A minibinder for molybdopterin-guanine dinucleotide biosynthesis protein B

The starting design was an 85-residue minibinder for which no reliable placement on the target could be predicted. That target was molybdopterin-guanine dinucleotide biosynthesis protein B from a Planctomycetaceae bacterium, or possibly one domain of it. None of these binders was made or tested, and all structures and outcomes were computed.

Target sequence: MTASEVNCDTNENSDRQPPRLHIVGRRNAGKTTLVCELISAIQDRGFRVATVKHTHHNHELDTPGKDSFQHRQAGAAAVGILSPQLTALFVPETRAESDEMRYRRFEQAFRDCDLIVVEGDLNTSAPRVEVWRSTVGERPYAVSDSDIRAVVSDE

Starting binder sequence: DDVEVEFIRDGDDATVRITSDDPNGLFIVIVFDSNGNIVFVALARENRRDDDEVIYTVDAEWDGDDDDEPVRVIAVNLNDDRRVR

In silico complex, binder last:
Amino acid sequence: MTASEVNCDTNENSDRQPPRLHIVGRRNAGKTTLVCELISAIQDRGFRVATVKHTHHNHELDTPGKDSFQHRQAGAAAVGILSPQLTALFVPETRAESDEMRYRRFEQAFRDCDLIVVEGDLNTSAPRVEVWRSTVGERPYAVSDSDIRAVVSDE
Amino acid sequence: DDVEVEFIRDGDDATVRITSDDPNGLFIVIVFDSNGNIVFVALARENRRDDDEVIYTVDAEWDGDDDDEPVRVIAVNLNDDRRVR
Repeated sequence: MTASEVNCDTNENSDRQPPRLHIVGRRNAGKTTLVCELISAIQDRGFRVATVKHTHHNHELDTPGKDSFQHRQAGAAAVGILSPQLTALFVPETRAESDEMRYRRFEQAFRDCDLIVVEGDLNTSAPRVEVWRSTVGERPYAVSDSDIRAVVSDE
Repeated sequence: DDVEVEFIRDGDDATVRITSDDPNGLFIVIVFDSNGNIVFVALARENRRDDDEVIYTVDAEWDGDDDDEPVRVIAVNLNDDRRVR
């Protein structure tokens, strides 16, 4: 049995992207509430979690008139902000890429996390957990989507 | 589904045991009490491996007063790339 005493060396090497879990659900089903509860519970157990909010709306994420917004309007390919509490990065989207490819843009920022929790993005192949409540007036997506792994309901 | 989940309580201790045929599984475990509050969340650790199945576990404190209080347990394999669609 020869193996592997060639050590694959245990040096990490990587290209480490944390796994993603998506919290999906209809409007007002409670996604943000569950995501926030998960963040708290996961970090209380000593794991590090990163999050992404997936939206398909074109919202301005910076504030018009601020210096960083002006840099982008002048044509900067990307704009960074360093403040005492936060680091922000705005990258204009100039070509359509799939959302799966775009998650990799966070690779460096998330490399020391154990888990990425994404709010939304129903069309991913990554694991999805649905939040549902009867007040949304429609059946859970899981009724017709067998790849959703679980449904969390407050009743 | 090829995943079996057991929730075992003993006083202030709880264990979630997941039996899976995925040798590369990475399970997040979420436990809810009967009121719908999250009791704990954790990533499960591989505990034991046989030819056809692997046991993953989470050990945690359970803060309930009653060993028969109903709970809901969700275990999701974060490395399950075998599901397509």

Each candidate was built from and compared with the parent sequence, meaning the best design up to that point. All edits were to the binder.

The first candidate combined L26→E in a loop with I28→L and F32→Y in strand 3 and V41→E in strand 4. None of the old residues had assignable contacts. When modeled, these edits appeared to impair binding. The binder still lacked a reliable placement, so no contact explained the decline.

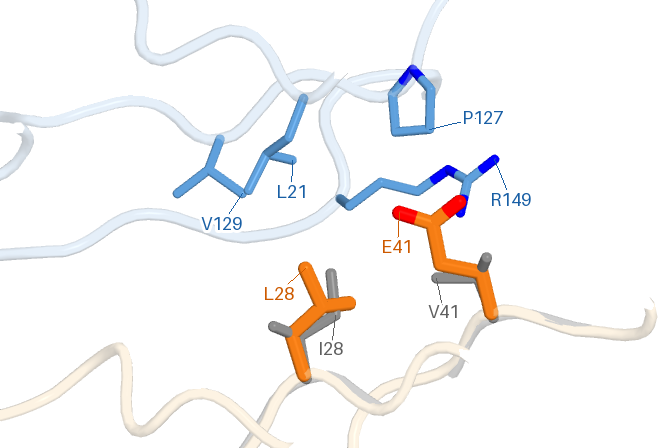
V41→E and I28→L are shown near target L21, P127, V129 and R149, with the old binder laid onto the new pose, old side chains gray, new ones orange and target residues blue. Throughout, dashed lines are the polar contacts of just the one model drawn; the description keeps to bonds found in a majority of the models.

The edit N35→K changed a loop residue that likewise had no defined partner. As a result, predicted affinity was gained, and this candidate became the parent sequence. The binder now had a discernible pose, but its lysine made no lasting contact with the target, leaving the gain unexplained.

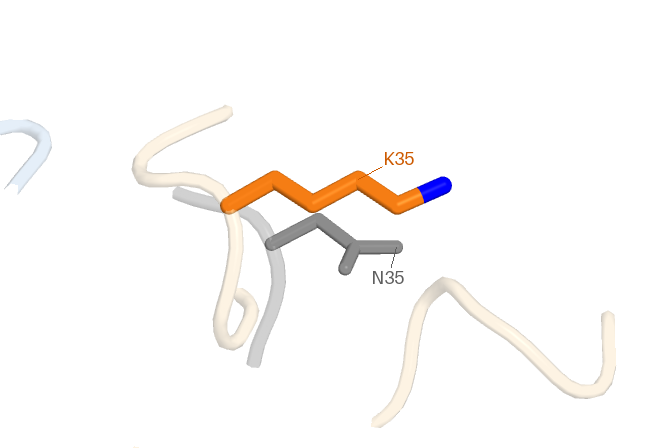
N35→K is shown, with no target residue near enough to draw.

The edit I28→L was then tried alone, at a strand 3 position that rested against target L21. With leucine introduced, binding was predicted to weaken greatly. The pose became uncertain again. Since the two side chains are equal in size, isoleucine's branching near the backbone, which favors strands, may have been what mattered.

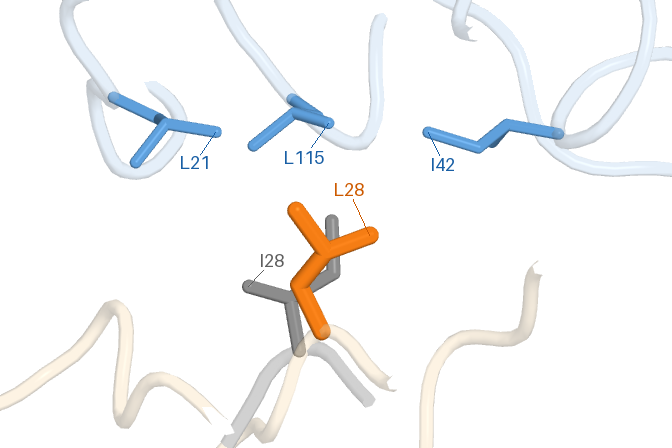
I28→L is shown with target L21, I42 and L115.

In strand 7, R72→Q replaced an arginine that hydrogen-bonded to the backbone of target V151. The modeled edit appeared to enhance binding and was carried forward. Glutamine kept the bond while the binder shifted, bringing its F32 against target L34, and its V41 and E61 backbone against target R45. A smaller, neutral side chain may have allowed a better seating.

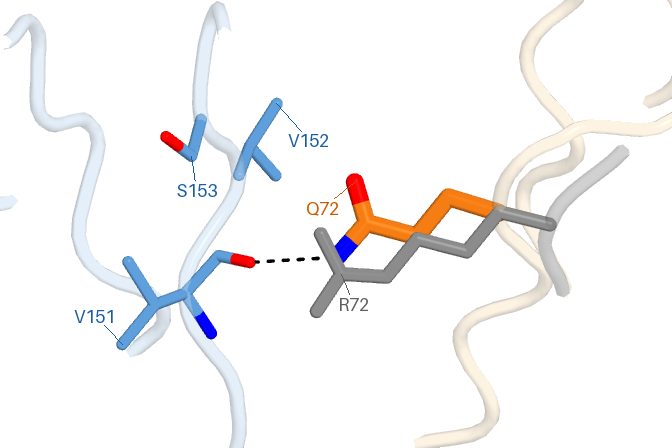
R72→Q is shown beside target V151, V152 and S153.

At the same position, Q72→Y exchanged the glutamine bonded to target V151 for an aromatic residue. Much predicted affinity was lost as a result. Tyrosine also made the bond, but target R45 lost its contacts with binder V41, E61 and D63 and met binder F40 instead. The bond alone was evidently insufficient, and the ring's bulk may have disturbed the fit.

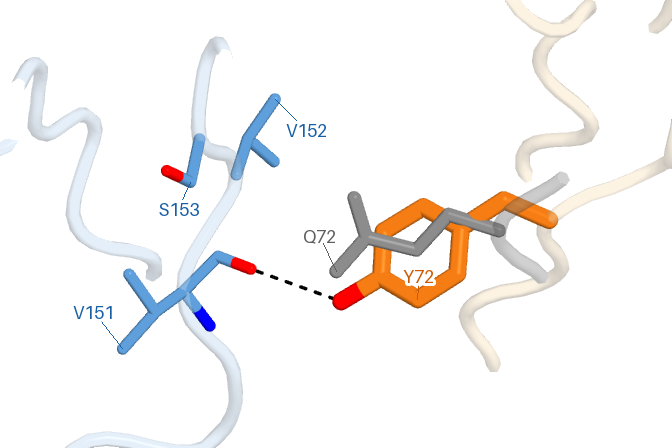
Q72→Y is shown beside target V151, V152 and S153.

The next candidate paired N37→R, at a loop position with no stable contact, with L43→F in strand 4, where leucine lay against target F47. With both introduced, binding was expected to improve, and both were kept. The arginine only grazed target E37, whereas the phenylalanine reached target I42, F47 and L115. Binder I38, F40 and I74 gained packing on target L34, R45 and V129, respectively, while binder L26, V41 and E61 lost contacts. Fuller coverage of a hydrophobic patch was a plausible cause, although neither edit was tried alone.

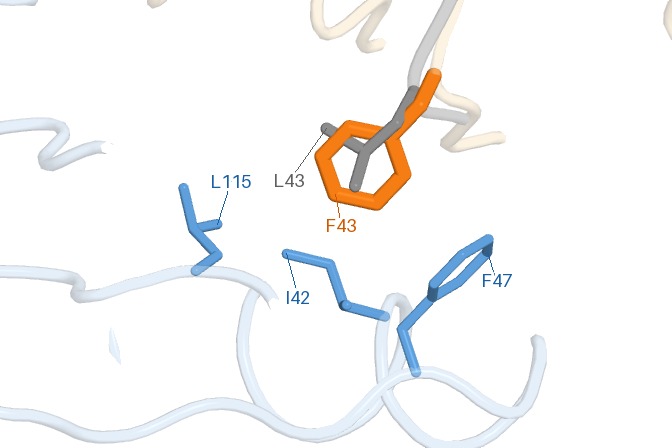
L43→F is shown among target I42, F47 and L115.

The edits F32→S, I74→M, R82→Q and R83→Q came together. The phenylalanine had covered target L34 and V152, and the isoleucine target V129 and A150. Both arginines had bonded to target S125, with salt bridges from binder R82 to target D147 and binder R83 to target E100. In the model, the combination appeared to impair binding severely. Methionine preserved the packing and added target V152, but the serine and both glutamines held nothing steadily. The loss of hydrophobic cover and polar anchoring together probably explained the result.

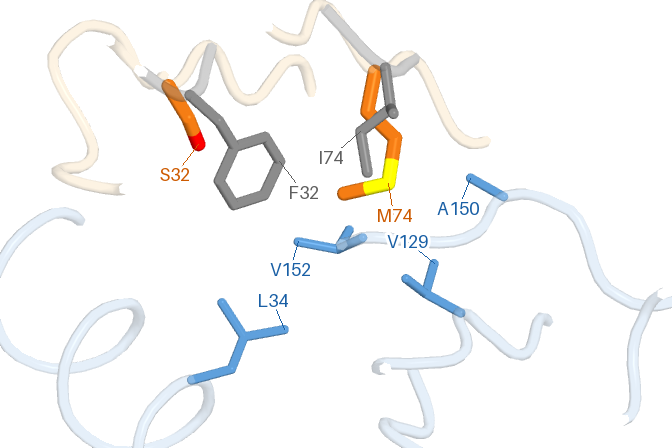
I74→M and F32→S are shown with target L34, V129, A150 and V152.

The edit D67→E lengthened an acidic loop residue that had no regular partner. Predicted affinity was neither gained nor lost, and the parent sequence stood. Glutamate also stayed clear of the target, which probably explained the indifference, although binder R83 lost its hydrogen bond to target S125.

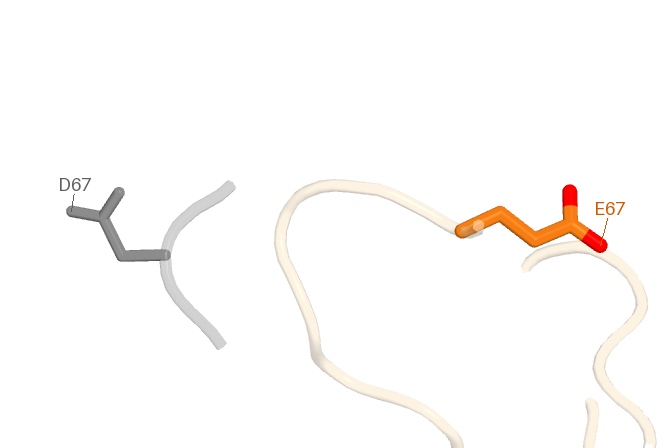
D67→E is shown with the old binder laid onto the new pose and no target residue in range.

Another candidate carried L26→N, F32→M, E61→V and Q72→R. Binder L26 had brushed target P19, binder F32 had covered target L34 and V152, binder E61 had no steady partner, and binder Q72 had bonded to target V151. With these edits introduced, binding was predicted to weaken. Contacts at binder positions 26, 61 and 72 were unchanged, but methionine no longer reached target L34, and contacts with target E37, V129 and R149 lapsed elsewhere. The missing ring may have contributed, as may the return to the previously less favorable arginine.

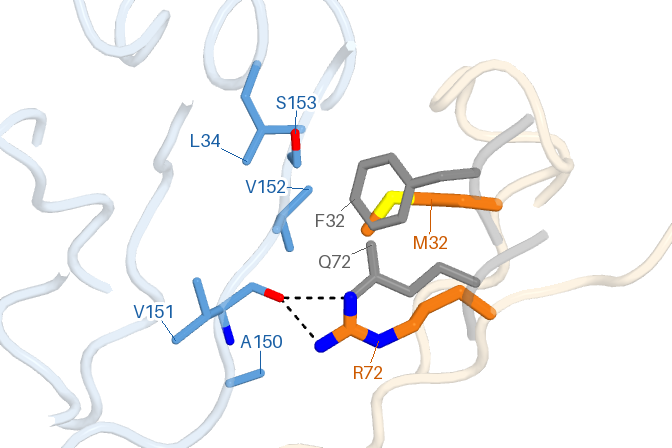
Q72→R and F32→M are shown with target L34, V151 and V152.

The edits A42→D and V58→A altered strand residues that made no persistent contact. When modeled, they appeared to leave binding essentially unaffected, and neither was kept at this stage. The aspartate formed a salt bridge with target R45, but binder F40 left that arginine and binder F43 left target L115. The new charge pair may merely have offset lost packing.

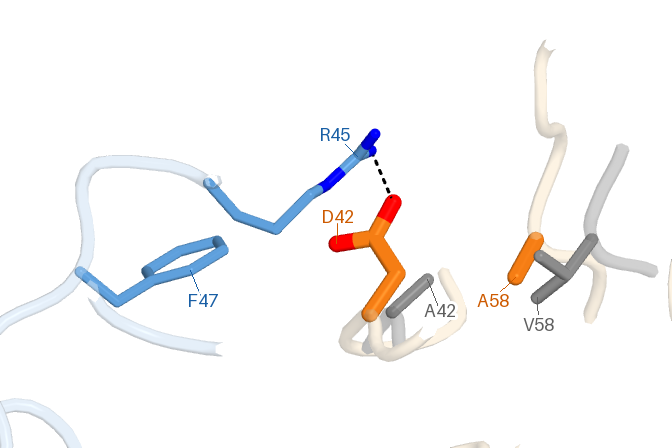
A42→D and V58→A are shown with target R45 and F47.

The edit A42→D returned alongside L26→K, N77→D and R83→S. The alanine had been unengaged, the leucine had skimmed target P19, and the asparagine target P127 and R149. The arginine had bonded to target E100 and S125 while lying near the like-charged target R104. As a result of these edits, predicted affinity was gained, and all four entered the parent sequence. Binder K26 settled against target P19 and binder D42 paired with target R45, while binder D77 and S83 touched the target only lightly. The added contacts or relief of repulsion could have helped, but no single edit could be credited.

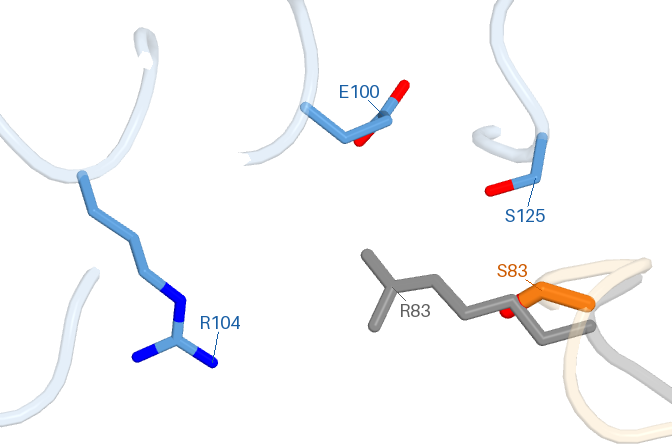
R83→S is shown with target E100, R104 and S125.

In strand 7, I74→V shortened a side chain lying against target V129 and A150. With valine in place, binding was expected to stay about the same, and isoleucine was retained. Valine reached only target A150, suggesting that the contact with target V129 was dispensable here.

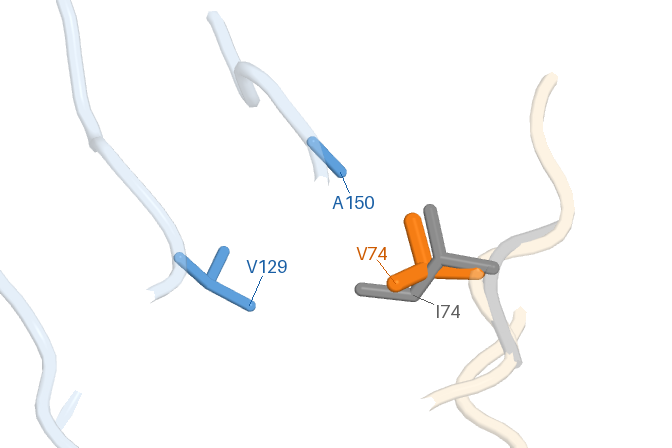
I74→V is shown with target V129 and A150.

The following candidate combined V41→E, D42→V, D81→E and R82→Q. Binder V41 had rested on target A41 and I42 and, like binder D42, bonded to target R45. Binder D81 and R82 had held target S125, the arginine also engaging target T124 and D147. The modeled edits appeared to impair binding greatly. Both glutamates made only glancing contact and the new valine none that lasted. Glutamine kept the backbone bond to target S125 and lay against target D147 and R149, but could form no salt bridge. Lost charge pairs and a carboxylate facing nonpolar helix residues were likely causes.

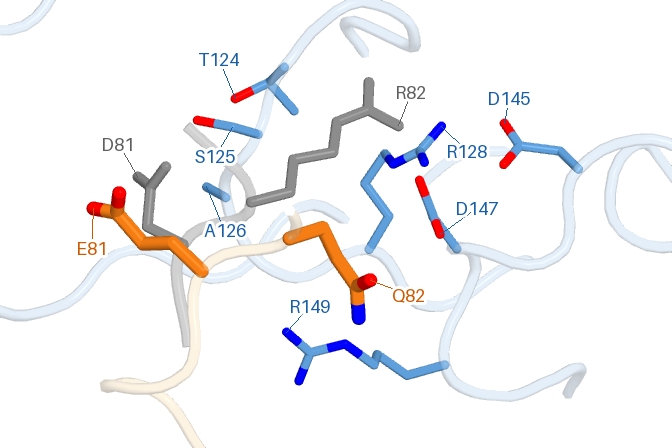
R82→Q and D81→E are shown with target T124, S125, D147 and R149.

The edits F32→V, Q72→M, V76→E and D81→I were made together. The old residues had engaged, in order, target L34 and V152, the V151 backbone, P127 and R149, and S125. A large loss of predicted affinity resulted, and the binder could no longer be placed reliably. Removing an aromatic ring and hydrogen-bonding groups while charging a packing position could each have contributed.

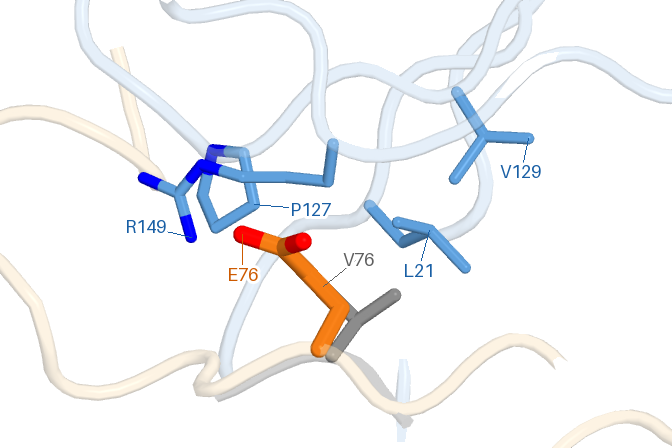
V76→E is shown near target L21, P127, V129 and R149, with the candidate laid onto the earlier pose.

Two loop edits, R37→E and L78→R, followed. By now binder R37 formed a salt bridge with target E37, and binder L78 nestled among target P19, L21 and L115. With the pair introduced, binding was predicted to weaken sharply, and no dependable pose remained. One edit would have set acid against acid and the other put a charge in a hydrophobic patch, so either might have been responsible.

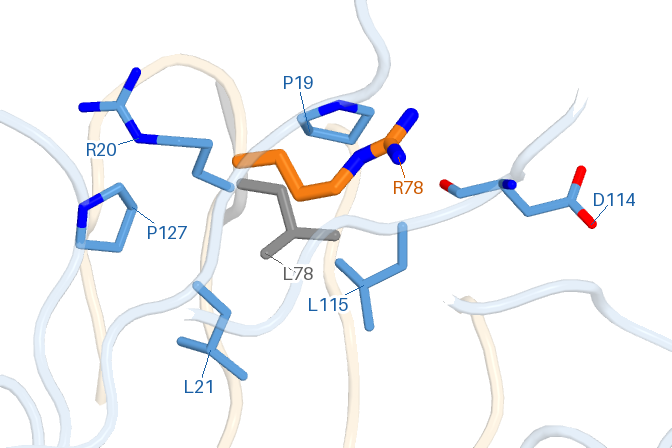
L78→R is shown near target P19, L21 and L115, with the candidate laid onto the earlier pose.

A further candidate carried F32→Y, F43→I, D81→Q and R82→I. Binder F32 had lain on target L34 and V152, binder F43 on target F47, and the loop pair on target S125, with the arginine also bonded to target T124 and D147. In the model, these edits appeared to impair binding severely. The placement was too uncertain to assign new contacts, but altering both aromatic positions and the polar loop probably removed too much support.

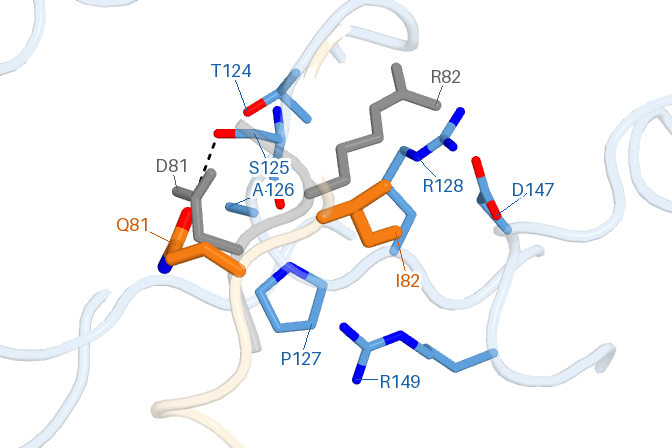
R82→I and D81→Q are shown with target T124, S125, R128 and D147.

The edit I74→V was revisited with D81→S. The isoleucine had touched target V129 and A150, and the aspartate had hydrogen-bonded to target S125. Predicted affinity was lost as a result. Valine again kept only target A150, serine scarcely reached target S125, and binder R82 lost its bond to the backbone of target T124. Because I74→V alone had been neutral, the loss pointed to D81→S, perhaps through a loosened loop.

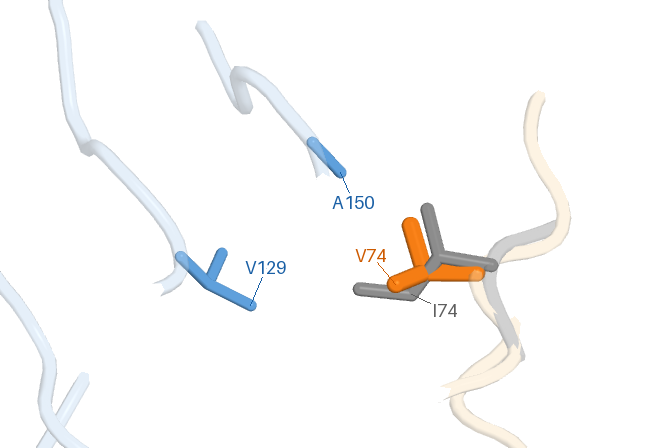
I74→V is shown beside target V129 and A150.

The edit S34→A removed a hydroxyl from a loop residue in marginal contact with target D154. With alanine introduced, binding was predicted to stay about the same, and the edit was not kept. The faint contact persisted, suggesting that the hydroxyl contributed little.

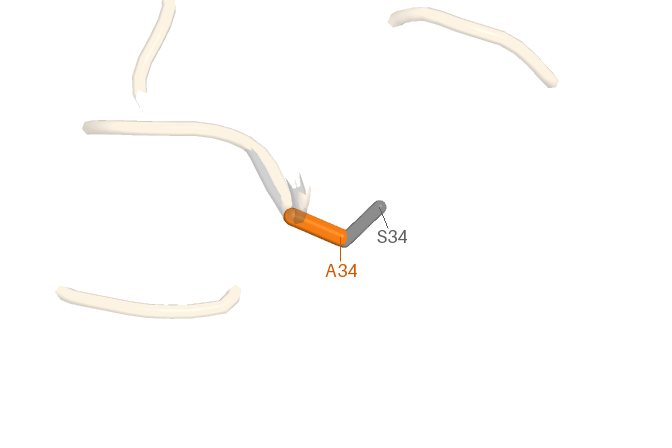
S34→A is shown, with no target residue close enough to draw.

The edit S34→T instead enlarged that serine at the fringe of target D154. When modeled, it appeared to leave binding essentially unaffected, and the parent sequence stood. Threonine made no lasting contact, consistent with a position peripheral to the interface.

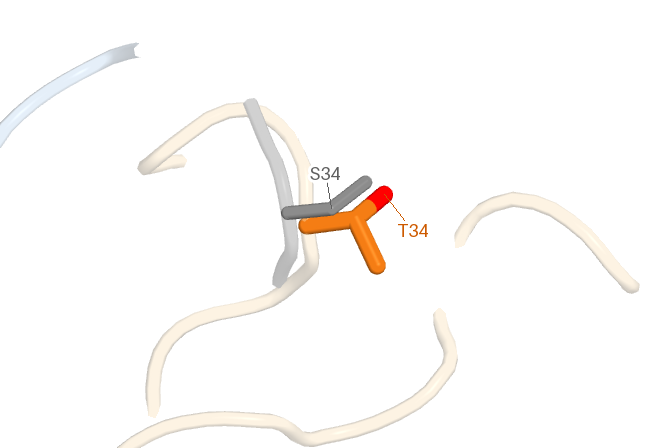
S34→T is shown, with no target residue in drawing range.

The best design overall carried L26→K, N35→K, N37→R, A42→D, L43→F, R72→Q, N77→D and R83→S. It was predicted to bind far better than the starting design, through a confidently modeled interface.

Final binder sequence: DDVEVEFIRDGDDATVRITSDDPNGKFIVIVFDSKGRIVFVDFARENRRDDDEVIYTVDAEWDGDDDDEPVQVIAVDLNDDRSVR

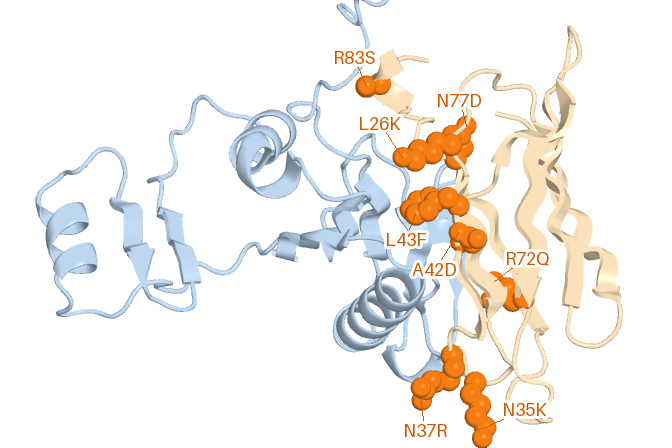
The whole final complex is shown with the target pale blue, the binder pale orange and side chains that differ from the start as orange spheres.

The predictions favored a binder that covered the target's nonpolar surface with well-fitted hydrophobic side chains. Binder F32 and I38 lay over target L34, binder V41 over target A41 and I42, and binder F43 over target F47. Binder V76 met target P127, and binder L78 sat among target P19, L21 and L115. Either isoleucine or valine served at binder position 74, against target A150.

Around this packing, the predictions favored complementary polar groups. These were a glutamine at binder position 72 for the backbone of target V151, an aspartate at binder position 81 for target S125, acidic binder D42 and D80 for target R45 and R149, basic binder R37 for target E37, and basic binder R82 and R85 for target D147. An added salt bridge did not guarantee a predicted gain, and conservative edits at binder positions 34 and 67 made little difference. In the binder, the predictions disfavored leucine at 28 and tyrosine or arginine at 72. On the less certain evidence of combined edits, they also disfavored replacing F32, D81 or R82, reversing the charge at 37, and putting charges at the packing positions 41, 76 and 78.